# Designing a minibinder for a DUF4360 domain-containing protein

The target is a DUF4360 domain-containing protein.

Target sequence: MTAALVTLSPSAGASPSAGASPSAPSDRVTVDVASVNGSGCRPGSAAVAVAPDNSAFTVTYSEYLAQAGGGAPAVEGRKNCLLSLVVHVPQGFTYAVAQVDYRGFGSLQPGAVGTQKASYYFQGMSQTAQRTHKFNGALDDNWQATDTTGIEALVFAPCGEQRNFNINTELRAEVGTSDPSKTSFMALDSTDGSINSVYHFTWKQCPGR

Starting binder sequence: MLRIDARPLGSGKRSVKFEIESDDDVDVSAYEVHAYRNAETNKVRLYIFYDGRFIYSSAKKANEKAVVEVKV

Predicted complex (target, then binder):
Amino acid sequence: MTAALVTLSPSAGASPSAGASPSAPSDRVTVDVASVNGSGCRPGSAAVAVAPDNSAFTVTYSEYLAQAGGGAPAVEGRKNCLLSLVVHVPQGFTYAVAQVDYRGFGSLQPGAVGTQKASYYFQGMSQTAQRTHKFNGALDDNWQATDTTGIEALVFAPCGEQRNFNINTELRAEVGTSDPSKTSFMALDSTDGSINSVYHFTWKQCPGR
Amino acid sequence: MLRIDARPLGSGKRSVKFEIESDDDVDVSAYEVHAYRNAETNKVRLYIFYDGRFIYSSAKKANEKAVVEVKV
């Protein structure tokens, strides 16, 4: 008889698993703002939105501007914002933020200096990533800065624990060698939708049990 | 309270006109307005300073009117 039957029945037991094999969770990720504090941001002055595909979240600010010259008080030249976020991850996943894209605006007189700085860390953990970007006048345009972390230095949120993701940013404007009677400024406030900060997730699955 | 009624009063290639109305006596010469034409959004982005301090920012299309109340 035809052993044909043997056949090929198919190895049928080798069906692929029912779901796609995702690099990101397929369940919705949410991000809540636990606190907003600093000379550059009052409570309620920052908003967060998560991309539909869970790849990133965007932060927008409403009042974040540092200024120097033109009669500005010295305290206006350095502004900071400490943002504390709760990232609600689906079971079995954790995250890191491996890249942040900042887009802001700067109006810097010739000889003035603008600075954008950011620190990133999980609540209660000592690992802190910090990046600084400087901009020299003359500038009268949008500016961009990208913070990246190499795979070997990437810090993931601990599996099975809730730890807030903290972002401490700083903007500076300094007169430098510029005409001190003229205003220079650095801004991250969202006025026309083209100024924002985008935080890119990197996902991994937590070890099983 | 300072009330600012910022609107383009005309469009030229290099200018946008604004009207400022205040409930209080203010020094009009203490205002500094920085305007930036954002080609990506086709809006004029405004940053307004009074007496050396930032008080307000906005982005408006030509002929768009806005009234904003600003605490000074």

All structures and binding outcomes described here come from computation, not measurement.

## Strand 5 and the strand behind the interface

What happens when the binder takes F54Y and A59V, both on strand 5?

Prediction: Binding is weaker, so the starting design remains the parent sequence. Y54 keeps the phenylalanine's contacts with target L65 and Q67, and its hydroxyl adds a hydrogen bond to D189. V59, like alanine, rests against target T191 and D192. Elsewhere, some packing is gained, but binder N38 loses its hydrogen bonds to target D192 and S194, and binder E40 its salt bridge to R103. Either replacement could be responsible.

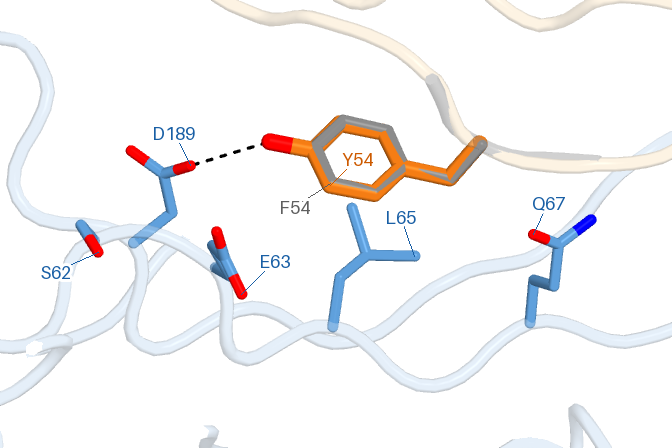
F54Y near target L65, Q67 and D189, with the old side chain gray, the new one orange and target residues blue. Only one of the repeated predictions is pictured each time, with dashes for its possible hydrogen bonds; the text counts only contacts that most of the models share.

How does the binder fare with F18V on strand 2 and S58V on strand 5?

Prediction: This mutant is predicted to bind better and becomes the parent sequence. Position 18 has no lasting target contact, and position 58 only grazes target T191, before and after. Binder K13 gains a salt bridge to target D141, and binder R14 settles against D140. Valine suits strands, so the effect may come through the fold, though neither replacement can be credited alone.

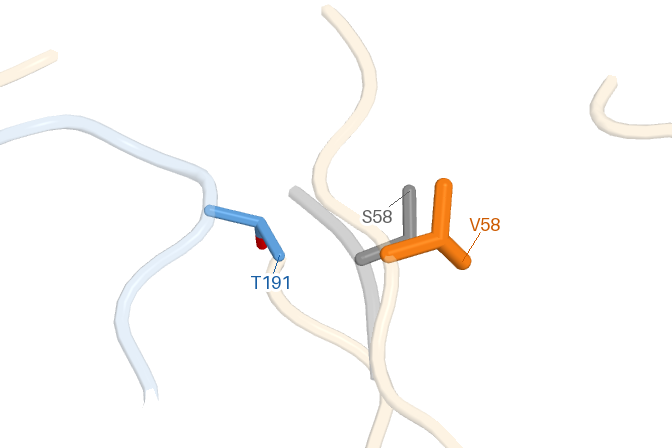
S58V beside target T191.

## The binder's loops and aromatic center

Does S15R, in a binder loop, make a difference?

Prediction: Binding is about the same, and the parent sequence stays. Neither serine nor arginine holds a contact with the target, so the added charge appears to have no partner.

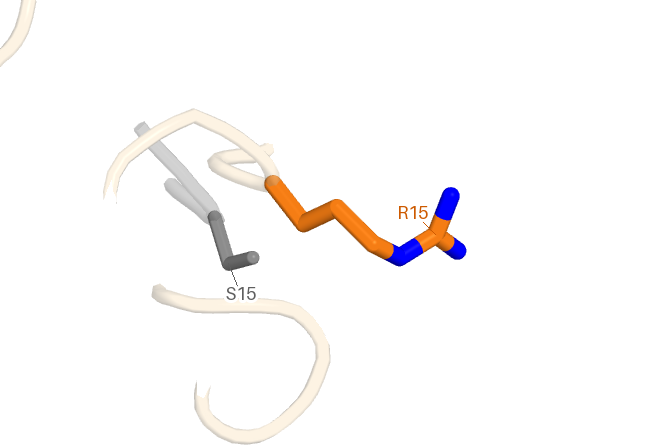
S15R, with no target residue close enough to draw.

What if Y36F removes a hydroxyl from binder strand 3?

Prediction: There is little change in predicted binding, and the replacement is not kept. Y36 lies against target F105 and D141 and hydrogen-bonds to D141. F36 gives up that bond and touches F105, S107, D140 and F185, while binder R14 leaves D140. The broader packing may offset the losses.

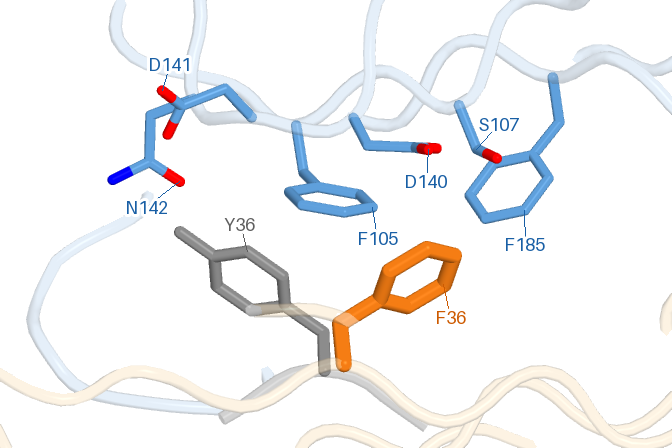
Y36F among target F105, S107, D140, D141 and F185.

Can histidine stand in for tyrosine on binder strand 4, as Y47H?

Prediction: The mutant is predicted to bind far worse and is dropped. In the parent sequence, Y47 covers a hydrophobic patch formed by target L65, F105 and F185. Histidine is smaller and more polar, and probably covers it poorly. The mutant cannot be placed reliably on the target, so its contacts are unknown.

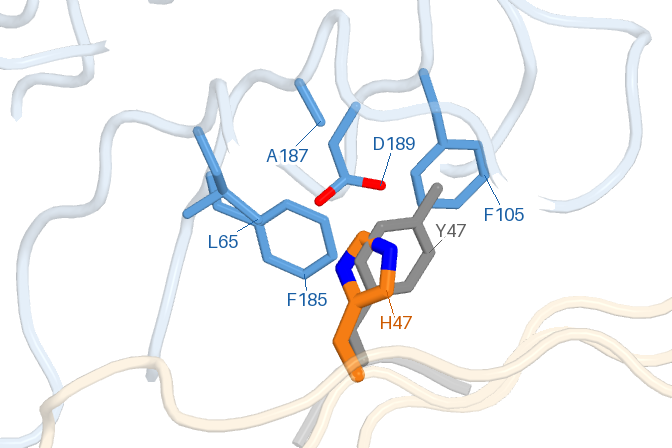
Y47H near target L65, F105 and F185, with the mutant overlaid on the parent's pose.

## Charged loop positions

What does E40H do in the binder loop between strands 3 and 4?

Prediction: Predicted binding is weaker, so E40 stays. The glutamate forms a salt bridge with target R103, whereas the mostly neutral histidine finds no stable partner. Binder K13 and R14 also lose their contacts with target D141 and D140. A new hydrogen bond from binder Y47 to target D189 apparently does not compensate.

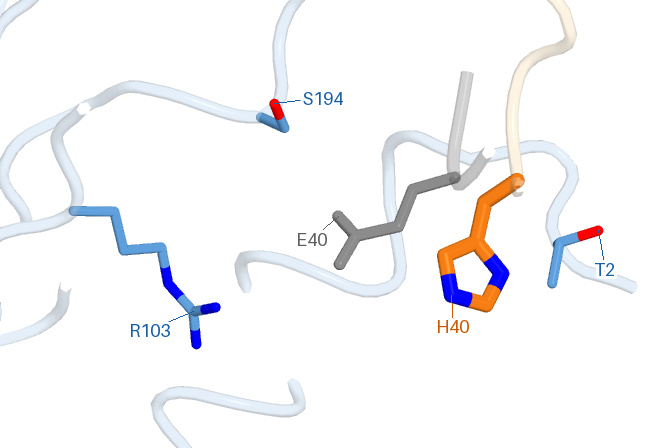
E40H near target R103 and S194.

How does the binder respond to the loop replacement K13R?

Prediction: Binding is essentially unchanged, and the parent sequence keeps its lysine. Both side chains are positive, and both lie against target D141 and form a salt bridge with it. An added contact between binder F54 and target E63 brings no clear benefit.

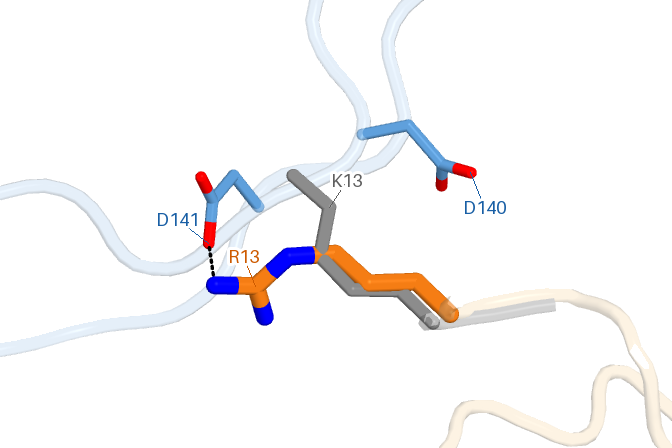
K13R beside target D140 and D141.

## Across the binder's sheet

What follows from combining P8G, S22A and H34L, on binder strands 1, 2 and 3?

Prediction: This mutant is predicted to bind worse and is set aside. Positions 8 and 22 have no regular target contact in either form. H34 touches target F185, and L34 touches both F185 and T183. The pose shifts: binder Y36 gains target S107 and F185, while binder K13 and R14 lose D141 and D140. H34L is the likeliest cause because it lies in the interface, but this mutant does not isolate it.

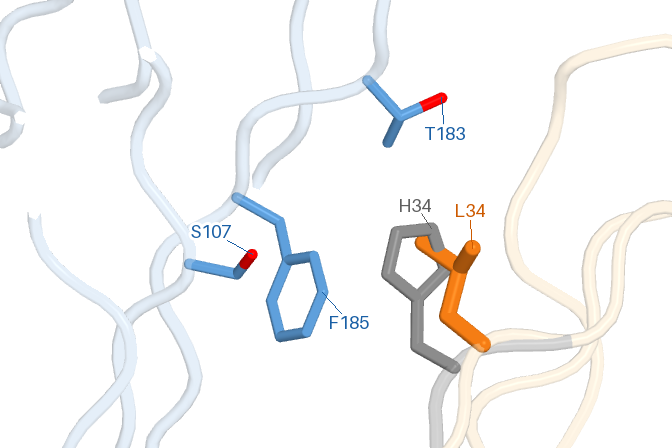
H34L near target S107, T183 and F185.

What about R45L on binder strand 4, together with G52V in the following loop?

Prediction: Predicted binding is much weaker, and neither replacement is kept. R45 hydrogen-bonds to target N142 and S194, forms a salt bridge with D192 and leans on I195. Leucine, which has no polar groups to offer, merely touches D192. V52 retains the glycine's backbone hydrogen bond to target Q67 and adds packing against G71 and A72. Losing the arginine's network is the natural explanation, although V52 could also strain its loop.

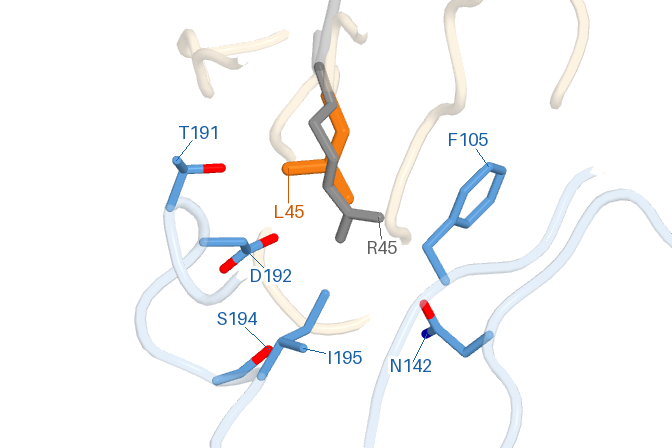
R45L near target N142, D192, S194 and I195.

How do E32I on binder strand 3 and the charge reversal E40K fare together?

Prediction: The mutant is predicted to bind worse, leaving the parent sequence in place. E32's hydrogen bond to target T183 and E40's salt bridge to target R103 both vanish, and neither new residue makes a lasting contact. Isoleucine's side chain cannot hydrogen-bond, and lysine carries the same charge as R103. The result agrees with E40H, though E32I may share the cost.

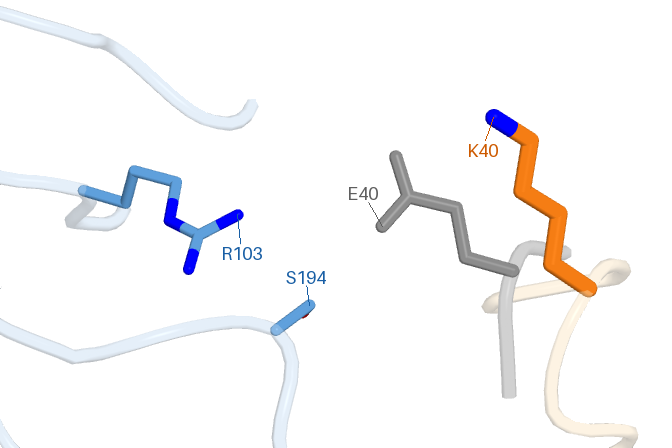
E40K near target R103 and S194.

## The aromatic positions and the outer strands

What if the binder combines S15R, E19D on strand 2, and F54Y?

Prediction: Binding stays about level, and the parent sequence is unchanged. Positions 15 and 19 hold no target contact before or after. Y54 again adds a hydrogen bond to target D189, while binder K13 and R14 lose their contacts. Tyrosine seems tolerated here, which points toward A59V as the trouble in their earlier pairing.

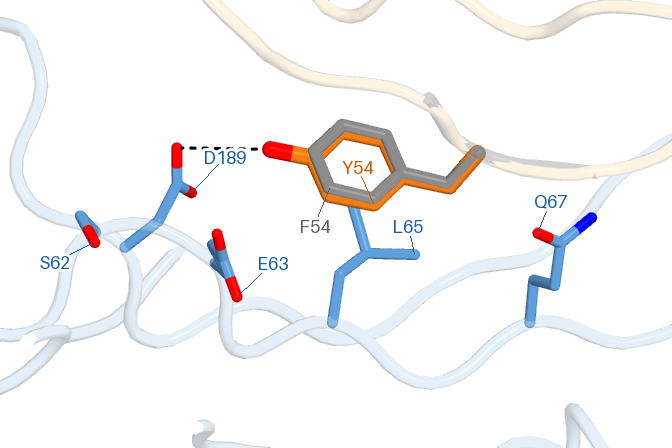
F54Y near target L65, Q67 and D189.

How do S22A, Y36F and F54Y behave in the same binder?

Prediction: Predicted binding is stronger, and all three enter the parent sequence. A22, like the serine, makes no lasting target contact. F36 trades its hydrogen bond to target D141 for wider packing over F105, S107, D140 and F185. Y54 keeps L65 and Q67, bonds to D189 and also touches E63. Y36F alone changed little, so the gain may depend on the combination.

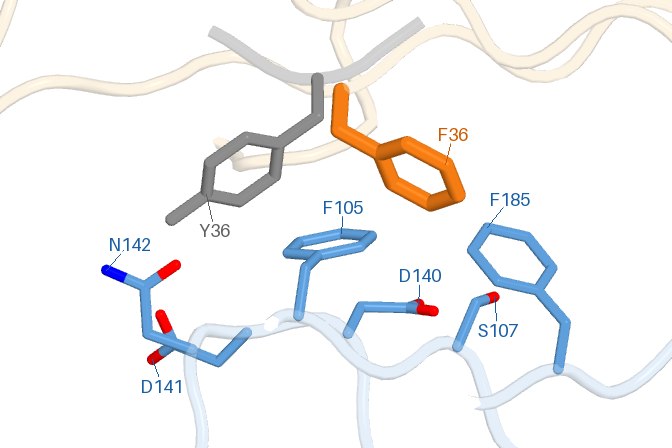
Y36F among target F105, S107, D140, D141 and F185.

What does P8G do by itself on binder strand 1?

Prediction: The mutant is predicted to bind better, so G8 joins the parent sequence. Neither residue holds a target contact, and the interface offers no explanation. Removing proline might let the strand's backbone relax.

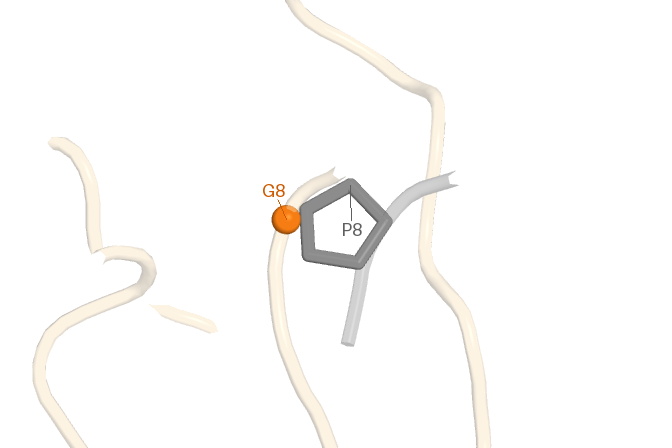
P8G, with no target residue near enough to show.

## Side-chain fit on strands 5 and 3

What happens when A59V is the binder's only replacement?

Prediction: Predicted binding is far weaker, and alanine stays. Valine touches the same target residues, T191 and D192, but the pose shifts. Binder H34 loses target F105, F185 and its hydrogen bond to D140, while binder F36 gains S107, D140 and F185. The branched side chain may be too bulky for this spot, which would also fit its earlier result alongside F54Y.

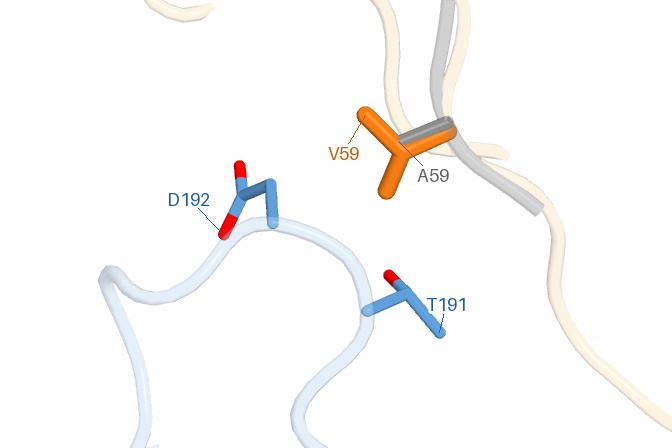
A59V against target T191 and D192.

And how does the binder fare with H34L alone?

Prediction: It is predicted to bind much worse, so histidine is retained. In this parent sequence, H34 lies against target F105 and F185 and hydrogen-bonds to D140. Leucine touches T183 and F185 but loses F105 and the bond. Binder F36 again gains S107, D140 and F185, while losing D141. Histidine probably suits this spot because its ring can both pack and hydrogen-bond.

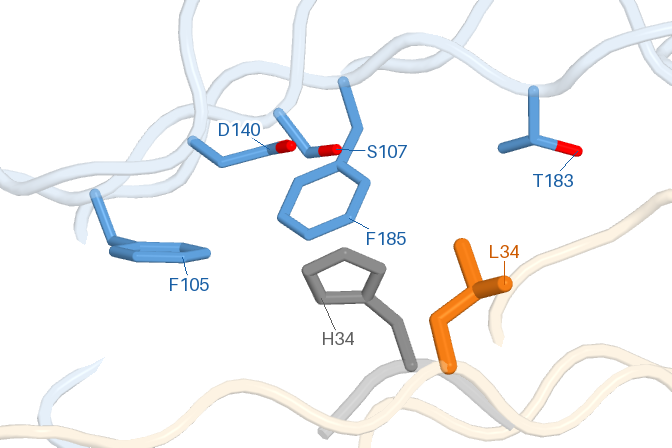
H34L among target F105, D140, T183 and F185.

## What the target wants from a binder

The best design carries P8G, F18V, S22A, Y36F, F54Y and S58V. Its predicted binding is much stronger than the starting design's, and its interface is modelled with confidence.

Final binder sequence: MLRIDARGLGSGKRSVKVEIEADDDVDVSAYEVHAFRNAETNKVRLYIFYDGRYIYSVAKKANEKAVVEVKV

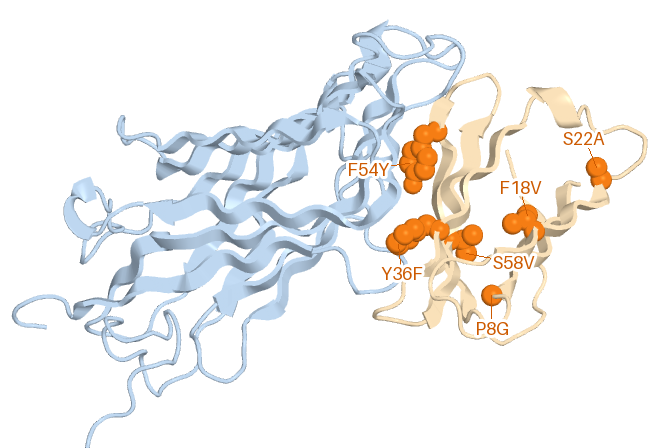
The final complex, with the target pale blue, the binder pale orange and the side chains that differ from the start as orange spheres.

The predictions favor an aromatic binder face over target L65, F105 and F185. Y47 is central, flanked by F36, Y54 and the untested F49. Positions 36 and 54 accept phenylalanine or tyrosine, while position 34 favors histidine, which can also bond to target D140.

Around that face, they favor complementary polar groups: binder E40 for target R103, R45 for target N142, D192 and S194, and possibly E32 for target T183. The evidence for R45 and E32 comes only from paired replacements. Binder G52 and Y54 make backbone hydrogen bonds to target Q67, and position 59 favors a small alanine against target T191 and D192.

The predictions argue against histidine at binder position 47, leucine at 34, valine at 59 and removing the negative charge at 40. They also favor attention to the binder's outer positions, since P8G improves predicted binding without any lasting target contact.